Fitting an antibody to a thioredoxin family protein

A surface that mixes charged side chains, oily patches and exposed backbone poses a chemical problem: a binder must cover the oily parts while compensating the polar groups for the water it displaces. Here that surface belongs to a thioredoxin family protein from a Betaproteobacteria bacterium, and the binder is an antibody Fv. Every structure and binding effect below is computed, not measured.

Target: MSADSRAPLSHVASAAELDALIAAPRPLLLTFTGPKCIICRQLAPMLNVVVQEHGDALASAKVDAEALTDLSERYEIRSLPTTMIIRDGKVADRITGFATAGKLREWIAQHAFS

Starting antibody: VH: EVQLVQSGPELKKPGASVKVSCKASGYGALVLPTNWVRQAPGQGLEWMGWIWMSTGRPTYADDFKGRFVFSLDTSVSTAYLQISSLKAEDTAVYYCERIVDIDNWGQGTLVTVSS VL: DIQVTQSPSSLSASVGDRVTITCITSTDTTTNINWYQQKPGKVPKLLISGASALQPGVPSRFSGSGSGTDFTLTISSLQPEDVATYYCLQGYSKPSTFGQGTKVEIK

Backbone model:
Amino acid sequence: MSADSRAPLSHVASAAELDALIAAPRPLLLTFTGPKCIICRQLAPMLNVVVQEHGDALASAKVDAEALTDLSERYEIRSLPTTMIIRDGKVADRITGFATAGKLREWIAQHAFS
Amino acid sequence: EVQLVQSGPELKKPGASVKVSCKASGYGALVLPTNWVRQAPGQGLEWMGWIWMSTGRPTYADDFKGRFVFSLDTSVSTAYLQISSLKAEDTAVYYCERIVDIDNWGQGTLVTVSS
Amino acid sequence: DIQVTQSPSSLSASVGDRVTITCITSTDTTTNINWYQQKPGKVPKLLISGASALQPGVPSRFSGSGSGTDFTLTISSLQPEDVATYYCLQGYSKPSTFGQGTKVEIK
């Protein structure tokens, strides 16, 4: 076990699937992306590193902002990528653009687990 | 790539109306919001609000609730800013803007309101 | 509404100088600050999103930092093509708010 710890974040297929992730008792790292978003491609490996480091303590998912426009409007997604921590059913914080794994690690510690 | 092309300059009298268009092309043009930004002559940038291209739902900054109306026509991928009951203080360049994979601004539309 | 104050309102520097522009918000905006450049007679251009993320094609001499209420745009080595007015924009809460701008000139 397990090359699967290196898998990219899974796409949310529907608002209902996202609602289920939010309802779970652990924090959620959620990122809004698009298929032609250059910065999203640069951010993806950084997210993969920090998600792997947190294991089952941190849920993770991504949303195709163009496929799920109702979610993009719900969370007021103005640009891509937008990454957020959802904790206790609420957006604890969000960031836009690129961030290194180091910055993400600090940010997650501050908003998901403290 | 998103390309934003705005309608040409307008010269109007106080009390008239104007409708500025912002035609978008390229990937992602129909999803993320189109922002509207005003710049009066010699002044800074002022965020007016946005409209969601997927639903046509607008959001306005407080100073722009009233005479300013955002709308869209999805059949031609075009967002509109309509200003009614024009005042001299509405004289400005009006920009549309979107951020998809890169930031894109329209070229700006000068609206001049004078008697 | 969140108030955004830039400083200085203008500055004049030599080619090669390090230039620093600050943006102070009236309440905590986390990292939801964008920096825009507007060259004379041109449309604005996004340089930095999320306080520190450089947009594609932006020269590496531009950098952004800060979190909360205090933000900085730095040009490590000013070039003639950097003559412009620079704006920060908070996107944390509606309405989004631009700073008043900082005009950068070459002396």

Numbering runs sequentially along each chain. Antibody residues are labelled heavy or light, and all others are the target's. Each round mutates the best design so far, called the parent.

Round 1 introduces heavy Trp52→Phe and light Gly91→Glu, and the predicted consequence for binding is a gain. The smaller ring gives up Ile77 but still rests against Ser72, Glu73 and Glu76. Where glycine made no lasting contact, light Glu91 forms a salt bridge with Arg78. That charge pair plausibly helps, though neither mutation is tested alone. Both carry forward.

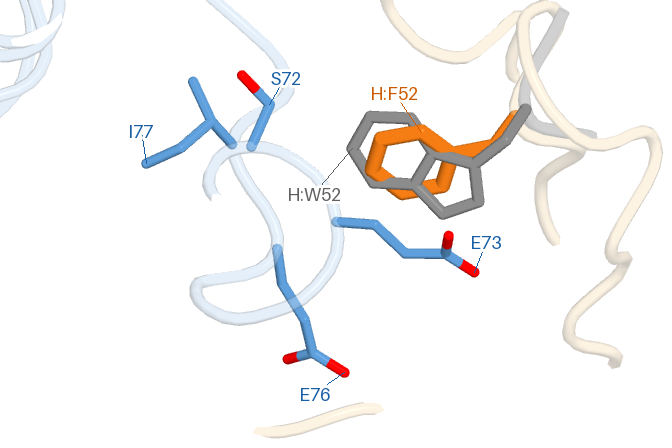
Heavy Trp52→Phe beside Ser72, Glu73, Glu76 and Ile77, with the old side chain gray, the new one orange and target residues blue. Dashes in these pictures mark polar contacts in a single prediction; a bond that most other predictions lack is treated as absent in the text.

In round 2, the light Thr30→Ser and light Glu91→Asp variant should bind about as well as the parent. Serine keeps the hydrogen bond to Asp93 and aspartate the salt bridge to Arg78, though both fit less snugly. Preserving the polar links may be enough here. The parent stays.

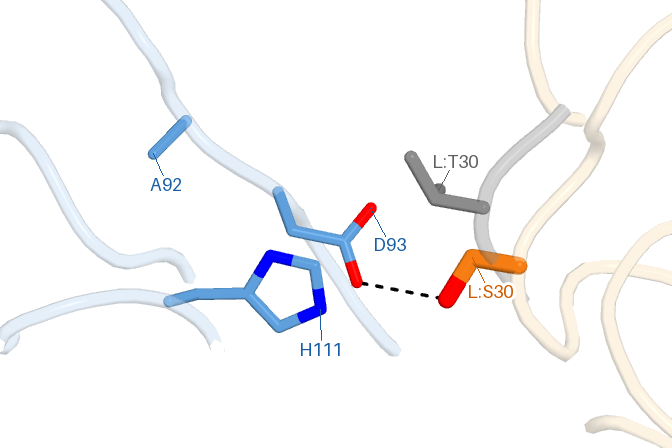
Light Thr30→Ser with target Ala92, Asp93 and His111.

Round 3's variant, light Tyr92→Lys with light Ser96→Leu, is probably a much stronger binder than the parent. Neither old residue engaged the target consistently. Now lysine pairs with Asp93 and leucine lies against Arg78, a reminder that arginine offers a hydrocarbon stem as well as a charge. Both join the parent.

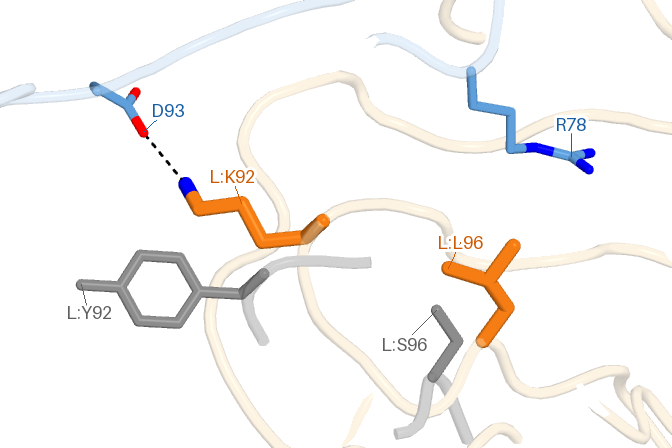
Light Tyr92→Lys and light Ser96→Leu with target Arg78 and Asp93.

In round 4, the antibody bearing light Asn32→Gly and light Ser49→Ala is expected to stick less well than the parent. Glycine cannot replace asparagine's hydrogen bonds to the backbone of Arg94 and Thr96, the likelier cost, since serine only grazed Ile39 and Gly97. Neither is kept.

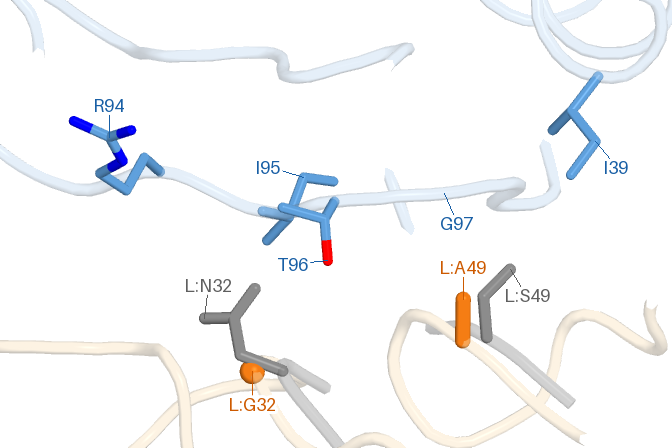
Light Asn32→Gly and light Ser49→Ala with target Ile39 and Arg94 through Gly97.

Following heavy Leu32→Arg and heavy Asn35→Tyr in round 5, predicted affinity falls sharply. Leucine nestled against Ile77 and Leu80, whereas arginine leaves that oily patch and merely brushes Glu66. Tyrosine touches Arg78 but lacks asparagine's hydrogen bond to it. Either mismatch could matter, and the pair is dropped.

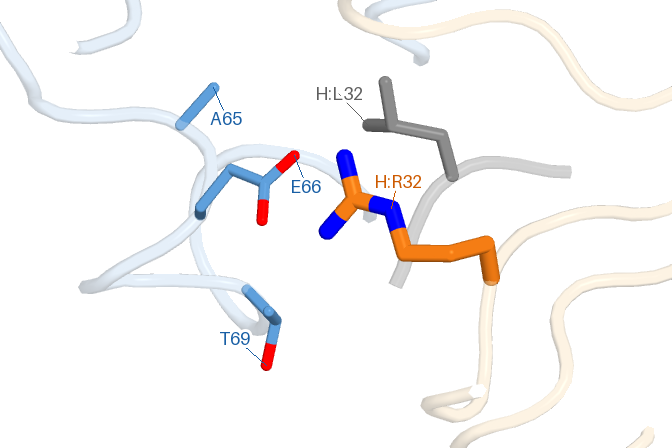
Heavy Leu32→Arg near target Ala65, Glu66 and Thr69, with the old binder overlaid on the new pose.

For round 6's heavy Val100→Ile and light Gly50→Ile, the computed effect is strongly unfavorable. Heavy Ile100 preserves the backbone hydrogen bond to Leu80. Light Ile50 presses on Ile95 and Thr96 where glycine hardly reached the target, but light Asn32 loses its bond to Thr96 and light Thr30 its contact with Ile95. The added bulk may displace its neighbors. The parent stands.

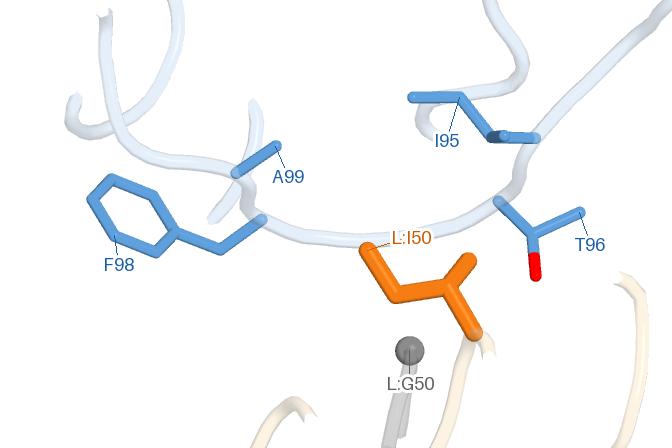
Light Gly50→Ile with target Ile95, Thr96 and Phe98.

Round 7 combines heavy Val100→Asp and light Glu91→Asp, for a large predicted loss. Heavy Asp100 forfeits the backbone bond to Leu80 and sits near the likewise negative Glu66. Light Asp91 still pairs with Arg78, but heavy Asn35 and light Tyr36 lose their hydrogen bonds to that arginine. Repulsion and a loosened network may both contribute, and the variant is discarded.

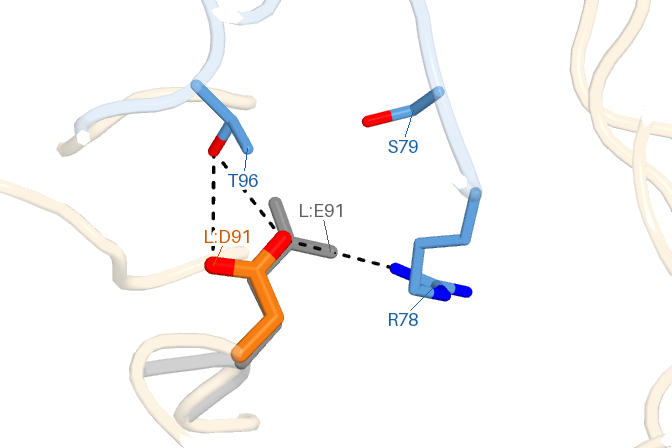
Light Glu91→Asp with target Arg78, Ser79 and Thr96.

In round 8, the heavy Leu32→Ser and heavy Trp50→Asp variant should bind far less tightly than the parent. Serine abandons Ile77 and Leu80. Tryptophan covered Glu76 and Arg78, while aspartate, despite its complementary charge, scarcely reaches Arg78, which also loses its salt bridge to heavy Glu97. Lost surface coverage is a likely cause. Neither survives.

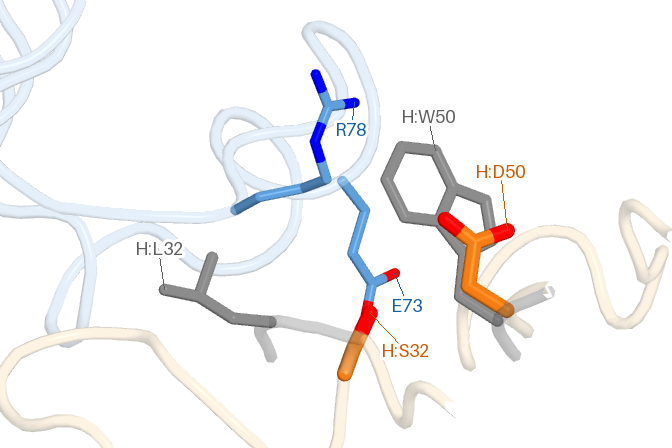
Heavy Leu32→Ser and heavy Trp50→Asp near target Glu73 and Arg78, with the old binder overlaid on the new pose.

Round 9's variant, heavy Pro33→Trp with heavy Phe52→Gln, is probably much the weaker binder. Tryptophan trades proline's contact with Arg78 for Glu76 and a hydrogen bond to the Ile77 backbone, while glutamine retains only Glu73. Heavy Leu32 lifts off Ile77 and Leu80, suggesting that its loop is disturbed. The parent remains.

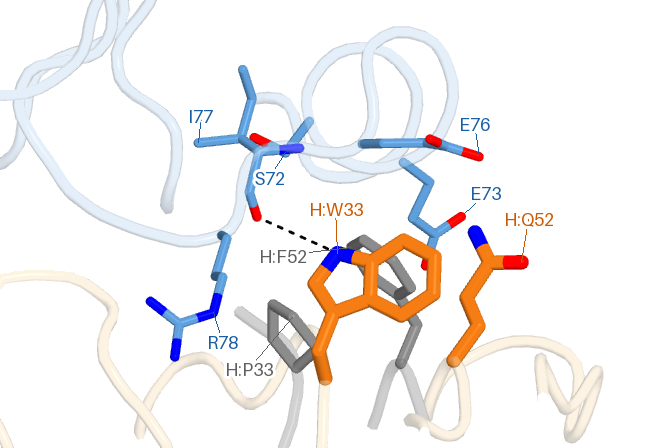
Heavy Pro33→Trp and heavy Phe52→Gln with target Glu73, Glu76, Ile77 and Arg78.

In round 10, the antibody bearing heavy Glu97→Asp and light Gln55→Val is modelled to stick far worse. One carbon shorter, aspartate apparently cannot reach Arg78: the salt bridge disappears, along with the bonds from heavy Asn35 and light Tyr36. Valine loses only a faint touch on Ile39. Both are set aside.

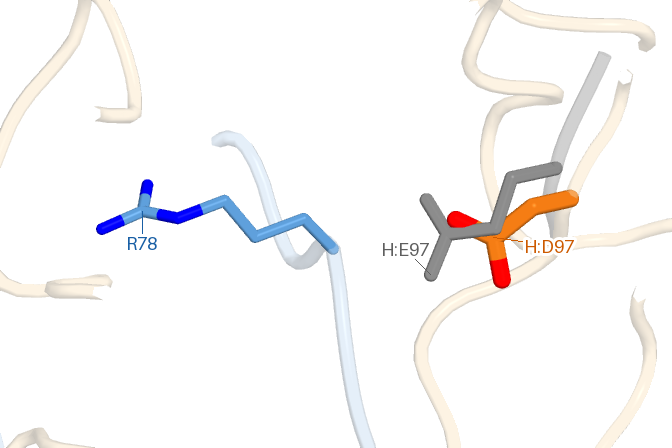
Heavy Glu97→Asp with target Arg78.

After heavy Trp50→Gly and heavy Ser54→Ile in round 11, computed affinity drops steeply. Isoleucine meets Thr69 more fully than serine did, but glycine gives up Glu76 and Arg78. As in round 8, heavy Asn35 and light Tyr36 release Arg78, so the tryptophan may hold it in position. The parent is unchanged.

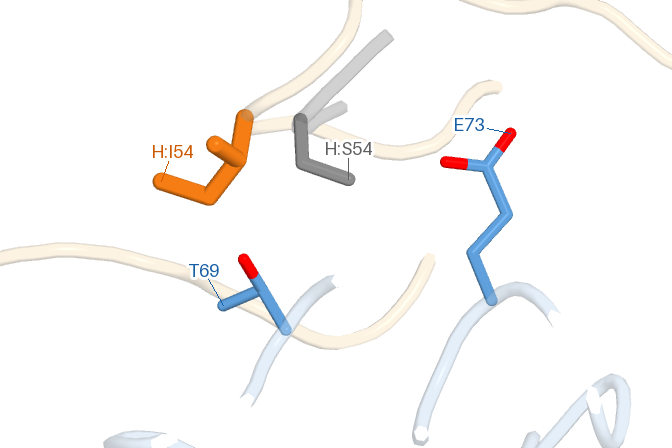
Heavy Ser54→Ile with target Thr69 and Glu73.

For round 12's heavy Val100→Asp and light Ala53→Thr, the predicted effect is favorable. Alanine touched only Phe98, while threonine adds Ile39, Gly97 and a hydrogen bond to the Phe98 backbone. Its methyl and hydroxyl groups seem suited to this mixed patch. Heavy Asp100 loses the Leu80 bond and has no lasting contact, so its contribution is unclear, but the mutation shared with round 7 is tolerated in this pairing. Both carry forward.

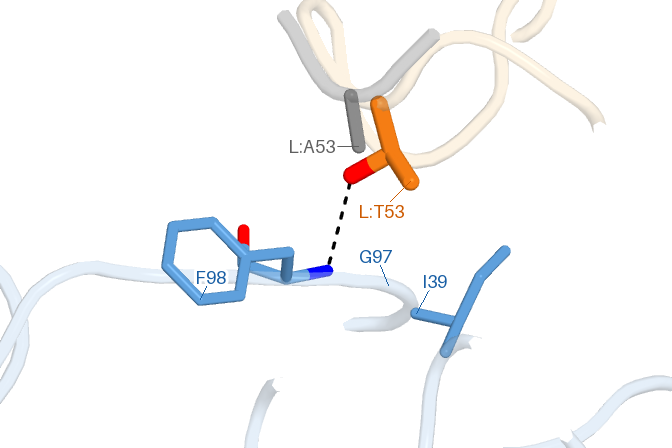
Light Ala53→Thr with target Ile39, Gly97 and Phe98.

Round 13 brings heavy Val31→Met and light Thr30→Met, and with them a large loss in modelled binding. Heavy Met31 keeps Glu66 but loses Thr69. Light Met30 touches Asp93 without threonine's hydrogen bond and leaves Ile95. Compact side chains appear to fit these spots better, and the parent stays.

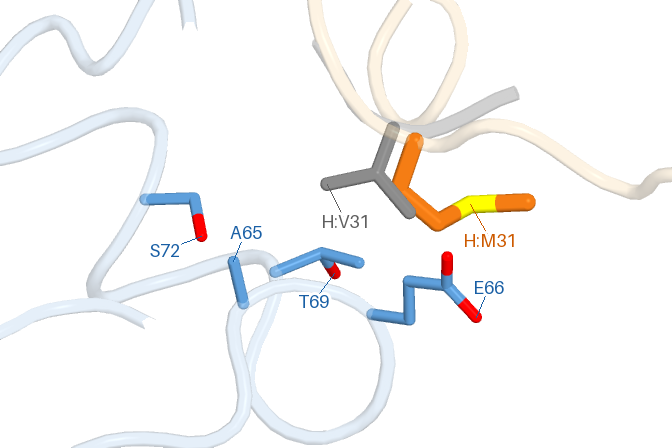
Heavy Val31→Met with target Ala65, Glu66, Thr69 and Ser72.

In round 14, the heavy Pro33→Leu and light Asn32→Glu variant should bind much less tightly. Leucine still touches Arg78, and glutamate exchanges a bond to the Arg94 backbone for bonds to Thr96. These contacts do not explain the drop, although heavy Asn35 and heavy Ser54 lose their bonds to Arg78 and Glu73, respectively. Neither mutation is retained.

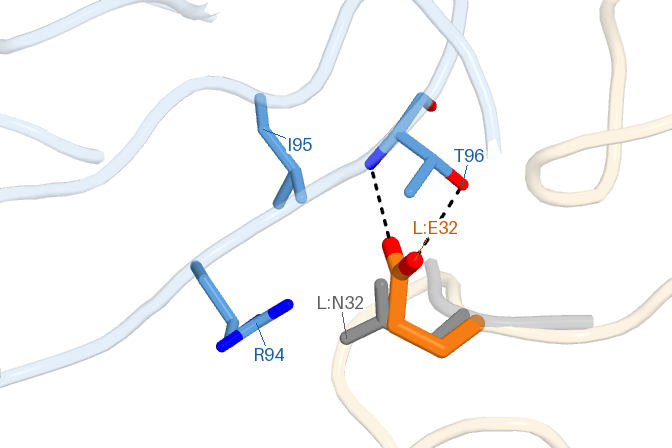
Light Asn32→Glu with target Arg94, Ile95 and Thr96.

Round 15's variant, heavy Glu97→Tyr with heavy Asp101→Glu, is probably a far weaker binder than the parent. Heavy Glu101 shifts from Lys36 to Cys37 and the Ile38 backbone, while tyrosine surrenders the Arg78 salt bridge. Together with round 10, this suggests that the bridge is hard to replace. The pair is rejected.

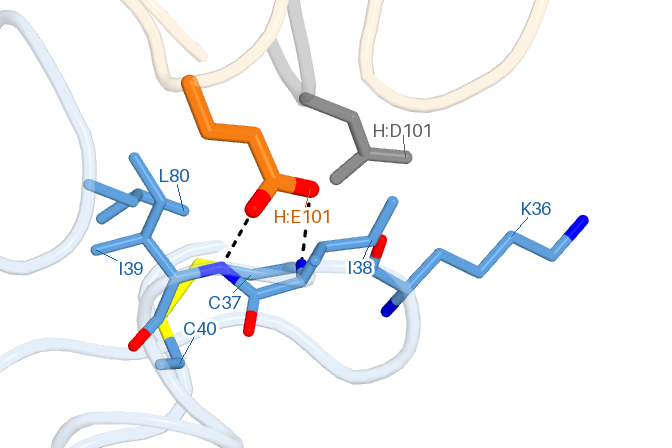
Heavy Asp101→Glu near target Lys36 through Cys40 and Leu80, with the old binder overlaid on the new pose.

In round 16, the antibody bearing heavy Val31→Thr and heavy Thr55→Ser is expected to stick about as well as the parent. Threonine, shaped like valine, keeps Glu66 and Thr69. Serine covers less of Glu73 but still hydrogen-bonds to it. Conserved shape and chemistry probably explain the tie, and the parent stays.

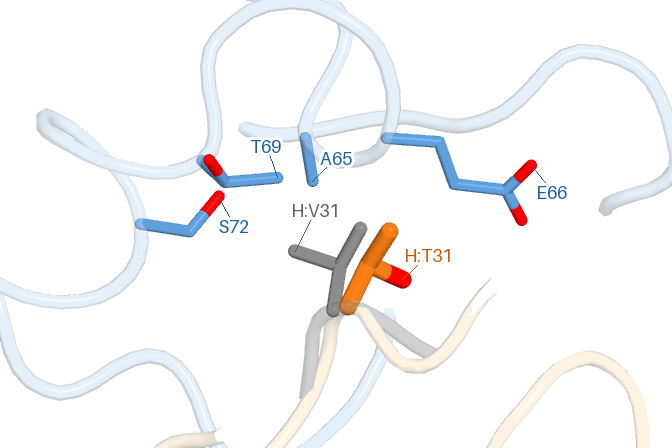
Heavy Val31→Thr with target Ala65, Glu66, Thr69 and Ser72.

The best design is the one from round 12, predicted to bind far better than the start and modelled with a confident interface. It carries heavy Trp52→Phe and Val100→Asp, plus light Ala53→Thr, Gly91→Glu, Tyr92→Lys and Ser96→Leu.

Final antibody: VH: EVQLVQSGPELKKPGASVKVSCKASGYGALVLPTNWVRQAPGQGLEWMGWIFMSTGRPTYADDFKGRFVFSLDTSVSTAYLQISSLKAEDTAVYYCERIDDIDNWGQGTLVTVSS VL: DIQVTQSPSSLSASVGDRVTITCITSTDTTTNINWYQQKPGKVPKLLISGASTLQPGVPSRFSGSGSGTDFTLTISSLQPEDVATYYCLQEKSKPLTFGQGTKVEIK

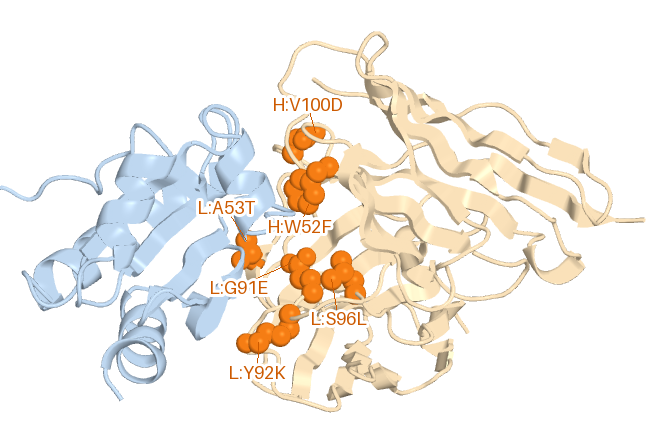
The final complex, with the target pale blue, the binder pale orange and side chains that differ from the start as orange spheres.

Because mutations come in pairs, individual preferences are inferences. Above all, the predictions favor surrounding Arg78: salt bridges from a full-length heavy Glu97 and an acid at light 91, hydrogen bonds from heavy Asn35 and light Tyr36, and nonpolar cover from heavy Pro33, heavy Trp50 and light Leu96.

Around that center, they favor an oily heavy Leu32 against Ile77 and Leu80, a positive light Lys92 opposite Asp93, and backbone hydrogen bonds from light Asn32 and light Thr53. Small hydroxyl side chains suit light 30 and heavy 55, and a compact branched one suits heavy 31. They disfavor polar replacements for heavy Leu32, extra bulk at heavy 33 or light 50, and changes that strip Arg78 of its partners, even when new contacts appear elsewhere.